Q: The target is the expansin-like CBD domain of the major pollen allergen Pha a 1 from Phalaris aquatica: NYLALLVKYVDGDGDVVAVDIKEKGKDKWIELKESWGAIWRIDTPDKLTGPFTVRYTTEGGTKAEFEDVIPEGWKADTHDAS

The starting nanobody, numbered sequentially along its chain, is: QVQLQESGGGLVQPGGSLRLSCAASGFISSDSIMNWVRQAPGEGREWVSSIDWSDGETYYADSVKGRFTIARDNVKNTLYLLMDSLKSDDTAVYYCARLKKVSRGIWGSFPSWGQGTQVTVSS

Folding the sequences together gives this model.
Amino acid sequence: NYLALLVKYVDGDGDVVAVDIKEKGKDKWIELKESWGAIWRIDTPDKLTGPFTVRYTTEGGTKAEFEDVIPEGWKADTHDAS
Amino acid sequence: QVQLQESGGGLVQPGGSLRLSCAASGFISSDSIMNWVRQAPGEGREWVSSIDWSDGETYYADSVKGRFTIARDNVKNTLYLLMDSLKSDDTAVYYCARLKKVSRGIWGSFPSWGQGTQVTVSS
């Protein structure tokens, strides 16, 4: 239920100011919250299913979209208690 | 898939120091970004620091800049957080997380939060 993205934008027209994701087969873009260091996140009780399309917008107005870039079935790394 | 395990937390007086460790049981690919995240009681998770595993470039939240140092050991597959000048506000459970590259310029993760390691700074 927690997704974190880091977007490293390398062109010189400013910082990334918005990041959204869209689940395949749905019409709704989900706006991610900016954290520090260009990390963008969502923490939701809803189960989100991939693949996901990612888009971002820069301060200078550049827009980019990456269709289905986060694959279906992408799994988190595990953490052990011991 | 990689298993991560945090350790090194403890009770410390203000102004003290701790070193946290995050041991990885699998291979951390060079295109990963490794992170420390913390959660204080009753609050959301706060990103603390990141390191690009390929070139060692480091990033810090303003709240910890100058006091914390993130470091890596590629041979041991271990991530460290060296914490100096600890304050009561640093009290939290600390977690490590890996962001895996999904496209050029984009890294991501669905973190599965474990138990973490508790850091307590007594006032």

A: Every structure and binding outcome here comes from computation rather than experimental measurement.

Q: What consequence does mutating the nanobody's Arg98 to Tyr, Val102 to Ile, Phe110 to Tyr and Ser112 to Tyr have for binding?

A: None is predicted; binding stays equally poor. The starting nanobody has no reliable modelled pose on the target, and making its CDR3 loop more aromatic does not supply one. It remains the parent sequence.

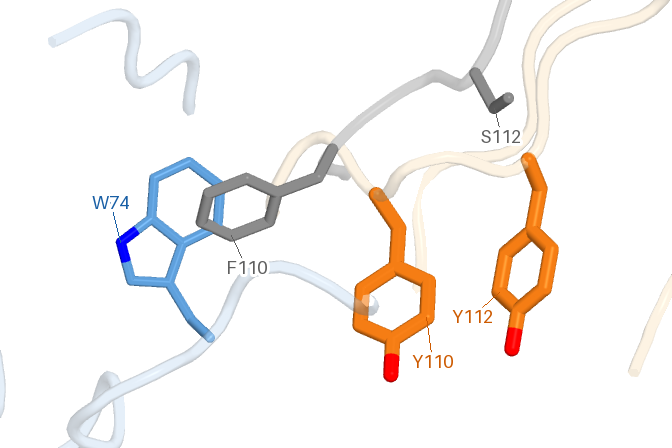
Phe110 to Tyr and Ser112 to Tyr near target Trp74, with old side chains gray, new ones orange and target residues blue. Dashes in these pictures mark polar contacts in a single prediction; a bond that most other predictions lack is treated as absent in the text.

Q: Could you help me understand the effect of Arg104 to Glu on recognition?

A: Predicted recognition looks just as poor. This reverses a charge in CDR3, but the mutant still finds no definite site.

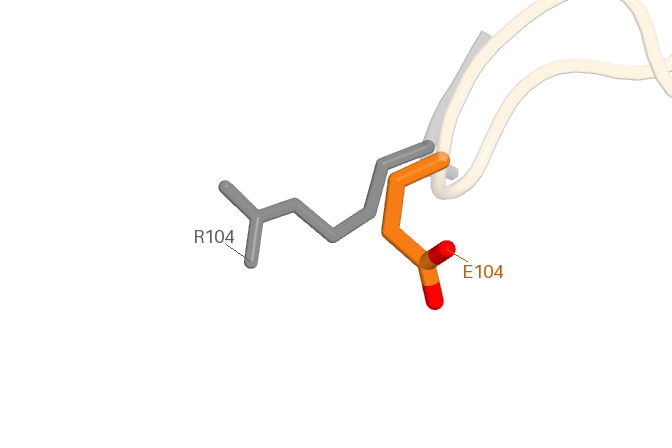
Arg104 to Glu, with no target residue near enough to draw.

Q: Is Pro111 to Asp a neutral change as far as binding goes?

A: Yes, neutral in the prediction. Replacing proline can loosen the CDR3 backbone, and aspartate adds negative charge, yet no convincing interface forms.

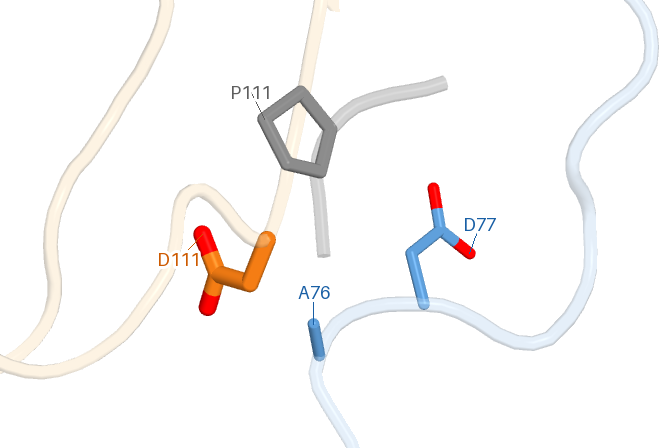
Pro111 to Asp near target Ala76 and Asp77.

Q: Is binding diminished in the Gly108 to Tyr mutant?

A: No, it is predicted to be as poor as before. A large aromatic residue replaces a flexible CDR3 glycine, and the nanobody's placement remains uncertain.

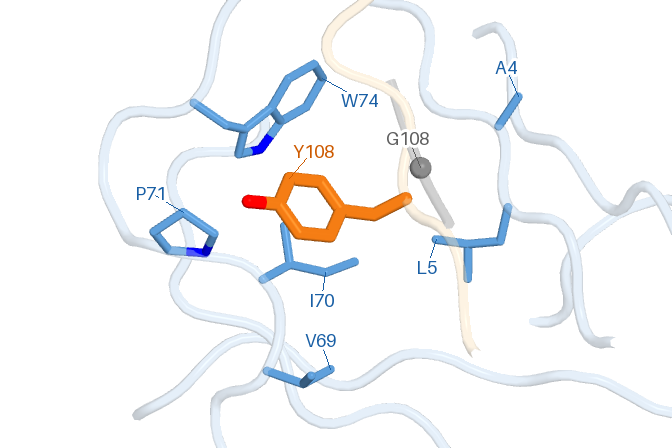
Gly108 to Tyr near target Leu5, Ile70 and Trp74.

Q: Is combining Ile33 to Phe, Arg98 to Tyr, Lys100 to Ile and Gly108 to Lys deleterious to binding?

A: No, it is computed to be neutral. Extra hydrophobic bulk in CDR1 and CDR3, with a relocated positive charge, still gives no dependable pose. The parent sequence is unchanged.

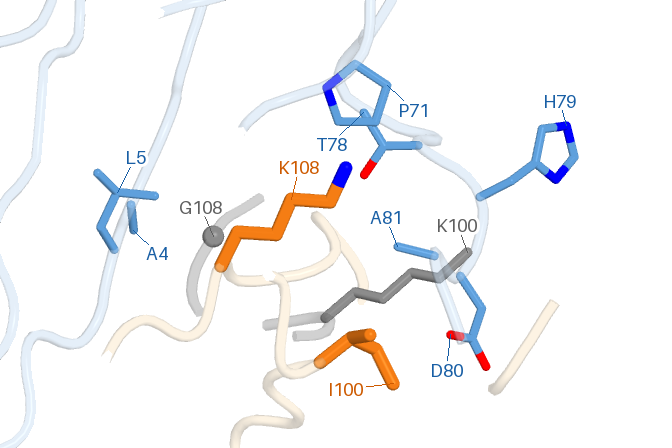
Gly108 to Lys and Lys100 to Ile near target Leu5, Pro71 and Asp80.

Q: Is the mutant with Arg104 to Glu, Ser109 to Ala, Phe110 to Tyr and Pro111 to Asp an upgrade or a downgrade?

A: A predicted upgrade, and it becomes the parent sequence. CDR3 now settles on the target. Ala109 rests against target Leu3 and Trp74, while Tyr110 lies against target Tyr2 and Ala4 and makes a main-chain hydrogen bond with target Lys75. Glu104 and Asp111 only graze target Phe66 and Lys75, respectively.

Losing the serine hydroxyl plausibly suits that hydrophobic spot, but no mutation can take sole credit. Glu104 and Asp111 each bring no gain alone.

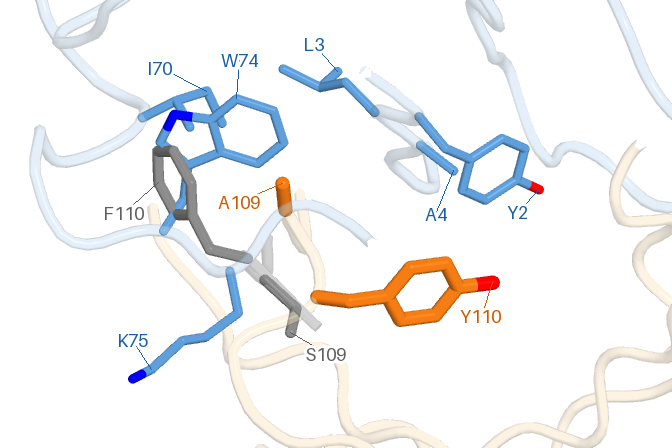
Phe110 to Tyr and Ser109 to Ala near target Tyr2, Leu3, Ala4 and Trp74.

Q: What consequence do Val102 to Ile, Ser103 to Arg, Trp107 to Phe and Tyr110 to Phe have for binding?

A: Predicted binding becomes weaker, so they are dropped. In the parent sequence, Val102 and Ser103 meet target Val69 and Phe66, respectively. Trp107 covers target Leu6 and Lys8 and pairs its backbone with Leu6. Altering these CDR3 contacts along with Tyr110 leaves no reliable pose, and the cause cannot be singled out.

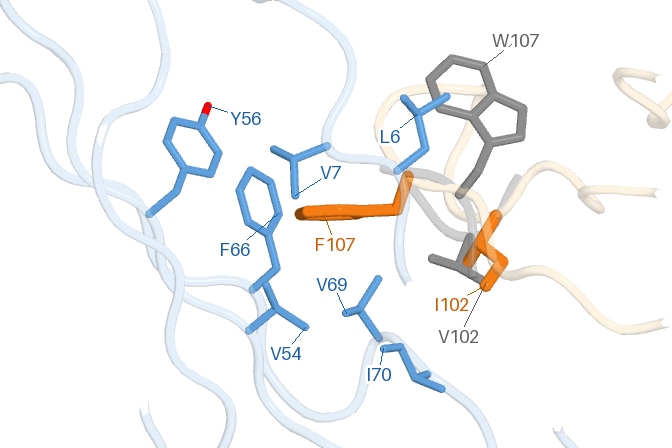
Trp107 to Phe and Val102 to Ile near target Leu6, Phe66 and Val69.

Q: How do Gly105 to Met, Tyr110 to Ile, Asp111 to Glu and Ser112 to Glu affect recognition?

A: Modelled recognition suffers, and the parent sequence stays. The mutant has no settled placement. Gly105 normally shares a backbone hydrogen bond with target Lys8, perhaps in a shape that needs glycine, and isoleucine removes the ring beside target Tyr2. Asp111 and Ser112 have only glancing contact with target Lys75 to lose.

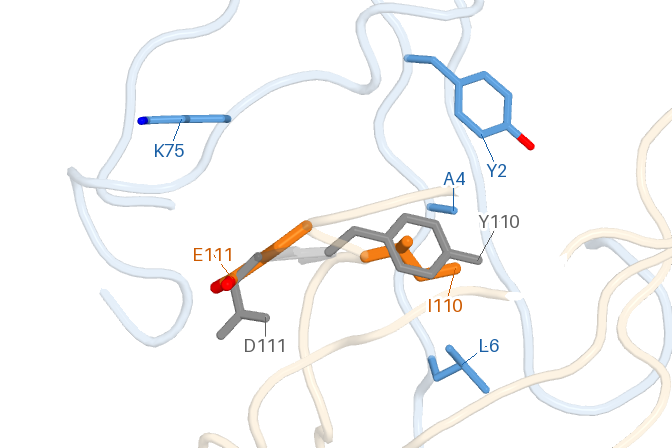
Tyr110 to Ile and Asp111 to Glu near target Tyr2, Ala4 and Lys75.

Q: Are Ile33 to Leu, Ser103 to Arg, Glu104 to Gly and Tyr110 to Phe neutral together?

A: Yes, roughly neutral in the prediction, and they are not kept. The nanobody shifts: Phe110 trades the backbone bond with target Lys75 for one with target Ala4, and contacts target Ala4, Leu6 and Ile39. Arg103 bonds to the backbone of target Glu67, Leu33 eases away from target Leu6, and position 104 stays marginal.

Elsewhere, new contacts include a hydrogen bond from framework Glu43 to target Trp36, but framework Arg45 loses target Tyr2 and its salt bridge to target Asp77. Gains and losses seem to cancel.

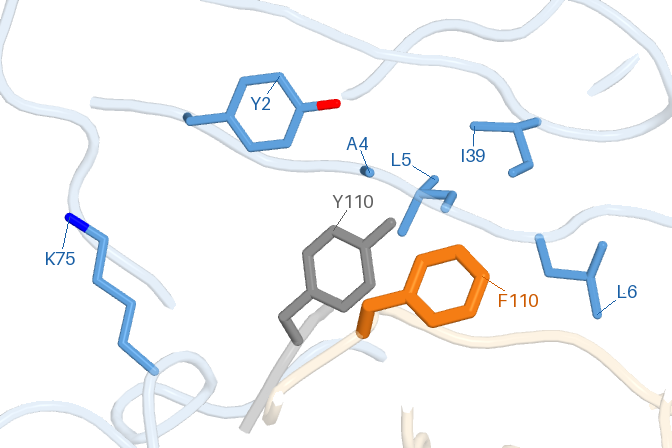
Tyr110 to Phe near target Ala4, Leu6 and Ile39.

Q: Is binding diminished in the Ala109 to Val mutant?

A: Yes, predicted binding is diminished, so alanine stays. Its methyl group fits against target Leu3 and Trp74, whereas valine leaves no trustworthy pose. Both are hydrophobic, which suggests the space is too tight for a branched side chain.

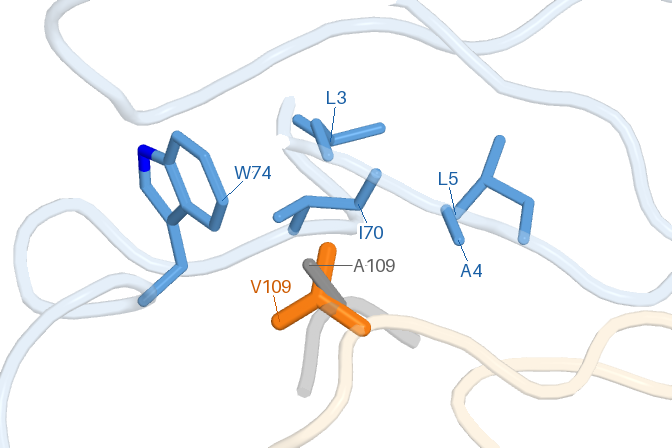
Ala109 to Val near target Leu3, Ile70 and Trp74.

Q: Are Leu99 to Thr, Gly105 to Asn, Ile106 to Met and Trp107 to Ser deleterious to binding?

A: Yes, strongly deleterious in the prediction, and they are discarded. The defined interface disappears. Leu99 has only faint contacts, but Ile106 sits against target Val54 and Phe66, between the backbone-bonding Gly105 and Trp107. Making this stretch more polar probably costs hydrophobic packing and may disturb the backbone pairing.

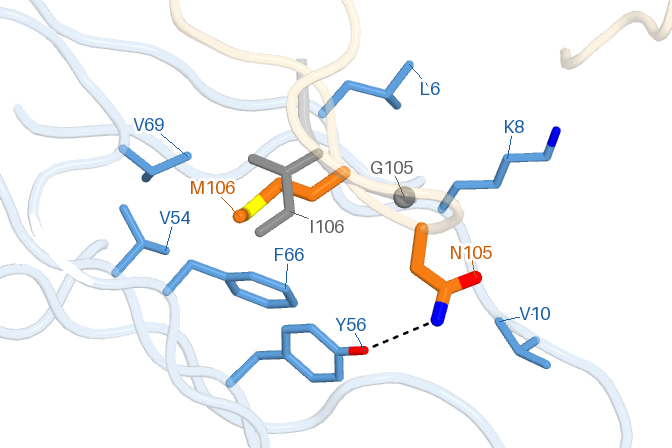
Ile106 to Met and Gly105 to Asn near target Lys8, Val54 and Phe66.

Q: Is Leu99 to Met an upgrade or a downgrade?

A: A large predicted upgrade, carried into the parent sequence. In CDR3, Leu99 merely brushes target Ala4, Leu5, Leu6 and Ile39, while Met99 presses against Ala4 and Leu5. Its longer, unbranched chain probably reaches this strand more easily.

Nanobody Val37 and Tyr59 also gain contact with target Tyr2 and Leu6, respectively. Framework Arg45 gives up packing against target Asp77 and gains a salt bridge to target Asp43.

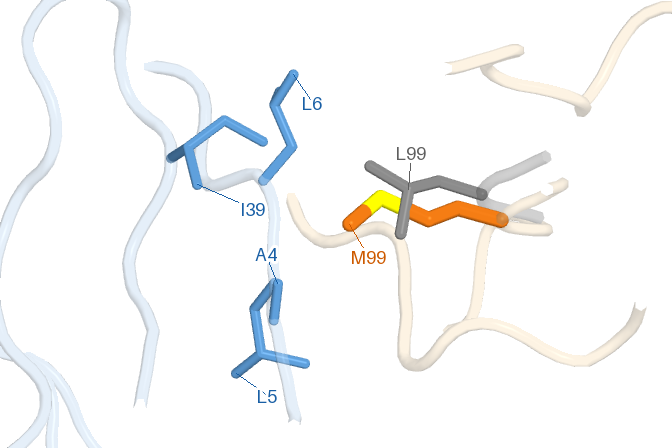
Leu99 to Met near target Ala4, Leu5, Leu6 and Ile39.

Q: What consequence do Met99 to Leu, Trp107 to Tyr, Ala109 to Ser and Asp111 to Pro have?

A: Computed binding becomes much weaker, and none is retained. No clear pose survives. The mutant gives up methionine's reach, shrinks the ring over target Leu6 and Lys8, returns a hydroxyl to the spot by target Leu3 and Trp74, and constrains the backbone at 111. Any of these could contribute.

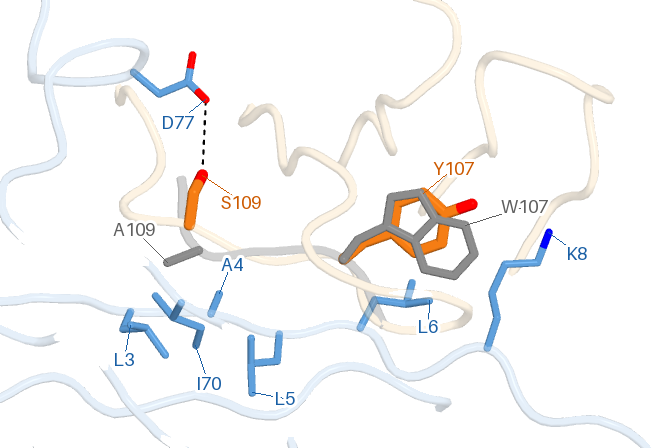
Trp107 to Tyr and Ala109 to Ser near target Leu3, Leu6 and Lys8.

Q: I wonder how Tyr59 to His, Val102 to Ile, Ile106 to Val and Asp111 to Gln affect recognition.

A: Predicted recognition suffers greatly, so the parent sequence stands. There, CDR2's Tyr59 contacts target Leu6 and Gly37, Val102 meets target Val69, Ile106 meets target Phe66, and Asp111 skims target Gly73 and Lys75. The mutant cannot be placed reliably, perhaps because resizing several packing side chains spoils the fit.

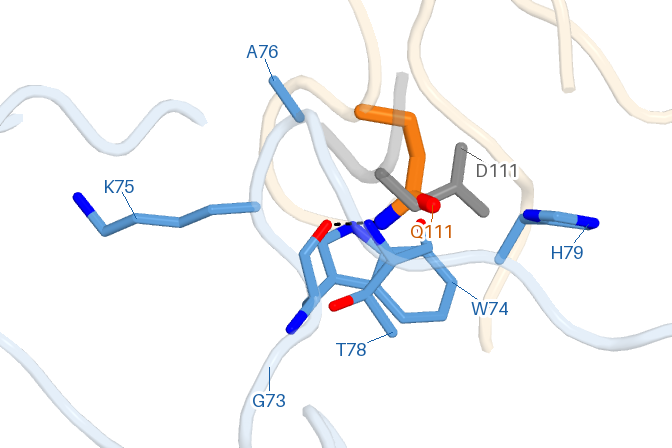
Asp111 to Gln near target Gly73, Trp74 and Lys75.

Q: Is combining Ile33 to Val, Lys101 to Arg, Ser103 to Val and Trp107 to Phe neutral?

A: No, it is predicted to be slightly beneficial, and all four join the parent sequence. Val103 reaches target Val69 as well as Phe66, plausibly suiting this hydrophobic patch better than serine. Phe107 preserves tryptophan's contacts, Val33 loosens from target Leu6, and position 101 still has no steady partner.

Nanobody Asp55 gains a salt bridge to target Lys8, and Glu104 gains packing and a hydrogen bond with target Tyr9, while Ile106 leaves target Phe66. The small benefit belongs to the combination.

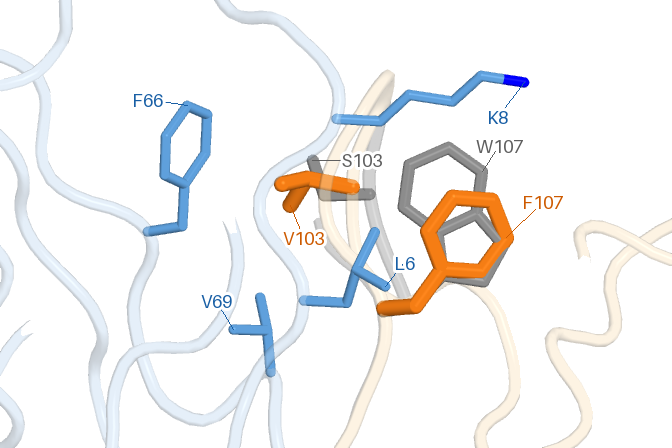
Trp107 to Phe and Ser103 to Val near target Leu6, Lys8, Phe66 and Val69.

Q: Is binding diminished with Tyr59 to Asp, Val102 to Trp, Gly105 to Val and Tyr110 to Phe?

A: Yes, sharply in the prediction, and they are set aside. The pose becomes uncertain. Asp59 removes a ring from target Leu6 and Ala38, and Phe110 lacks the hydroxyl that probably bonds to target Tyr2. Trp102 may crowd target Val69, and Val105 may strain the backbone pairing with target Lys8 and Tyr9.

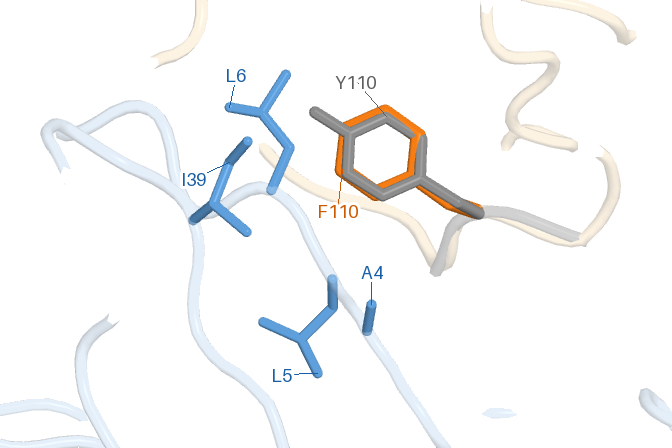
Tyr110 to Phe near target Ala4, Leu5, Leu6 and Ile39.

Q: Is Asp111 to Pro deleterious to binding?

A: Yes, it is predicted to be highly deleterious, so aspartate stays. Asp111 only skims target Gly73 and Lys75, whereas Pro111 rests on target Tyr2, so local contacts do not explain the drop. Elsewhere, nanobody Arg45, Tyr59 and Tyr95 lose interactions with target Asp43, Leu6 and Thr78, respectively, despite new packing against target Lys8, Trp36 and Ile39.

Proline may bend CDR3 and reseat the nanobody less favorably. The same difference has no effect in the starting sequence, perhaps because there is no settled interface to disturb.

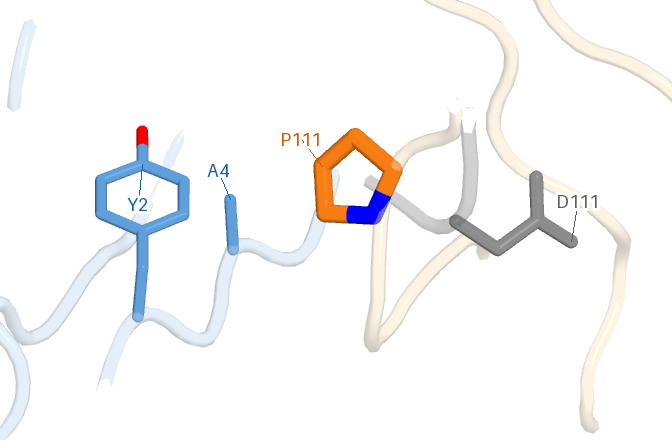
Asp111 to Pro near target Tyr2 and Ala4.

Q: Is the mutant with Asp55 to Trp, Tyr59 to Glu, Val102 to Met and Phe107 to Lys an upgrade or a downgrade?

A: A large predicted downgrade, which is not adopted. No credible pose remains. Trp55 cannot keep the salt bridge to target Lys8, and Met102 lengthens the side chain facing target Val69. Charges also replace two rings covering target Leu6, and Lys107 may repel target Lys8.

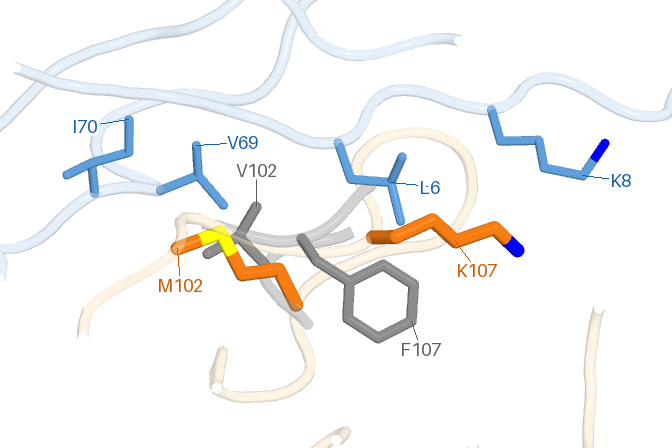
Phe107 to Lys and Val102 to Met near target Leu6, Lys8 and Val69.

Q: Which design is best overall?

A: The one carrying Ile33 to Val, Leu99 to Met, Lys101 to Arg, Ser103 to Val, Arg104 to Glu, Trp107 to Phe, Ser109 to Ala, Phe110 to Tyr and Pro111 to Asp. Its predicted binding is far better than the start's, with moderate confidence in the interface.

Its sequence is: QVQLQESGGGLVQPGGSLRLSCAASGFISSDSVMNWVRQAPGEGREWVSSIDWSDGETYYADSVKGRFTIARDNVKNTLYLLMDSLKSDDTAVYYCARMKRVVEGIFGAYDSWGQGTQVTVSS

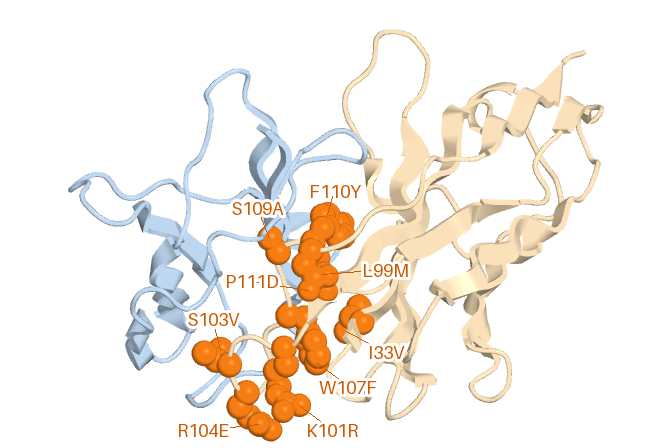
The whole final complex, with the target pale blue, the nanobody pale orange and side chains that differ from the start as orange spheres.

Q: What does this target want from a binder?

A: The predictions favor a CDR3 that pairs its backbone with target Leu6, Lys8, Tyr9 and Lys75 through Gly105, an aromatic residue at 107 and Tyr110. Hydrophobic side chains fill in around it: flexible Met99 along target Ala4 to Leu6, valines at 102 and 103 on the target's Phe66 and Val69 patch, Ile106 against target Val7, Val10 and Tyr56, and small Ala109 beside target Leu3 and Trp74.

In CDR2, acidic Asp52, Asp55 and Glu57 surround target Lys8, and Tyr59 covers target Leu6. Framework Trp47 lies on target Trp36 and Ile39, Trp113 on target Tyr2 and Lys75 to Thr78, and Arg45 pairs with target Asp43.

The clearest things to avoid, each shown by a single mutation, are leucine at 99, valine at 109 and proline at 111. Less certainly, the combined mutants argue against replacing Gly105 or putting charged or small polar residues at 59 and 107.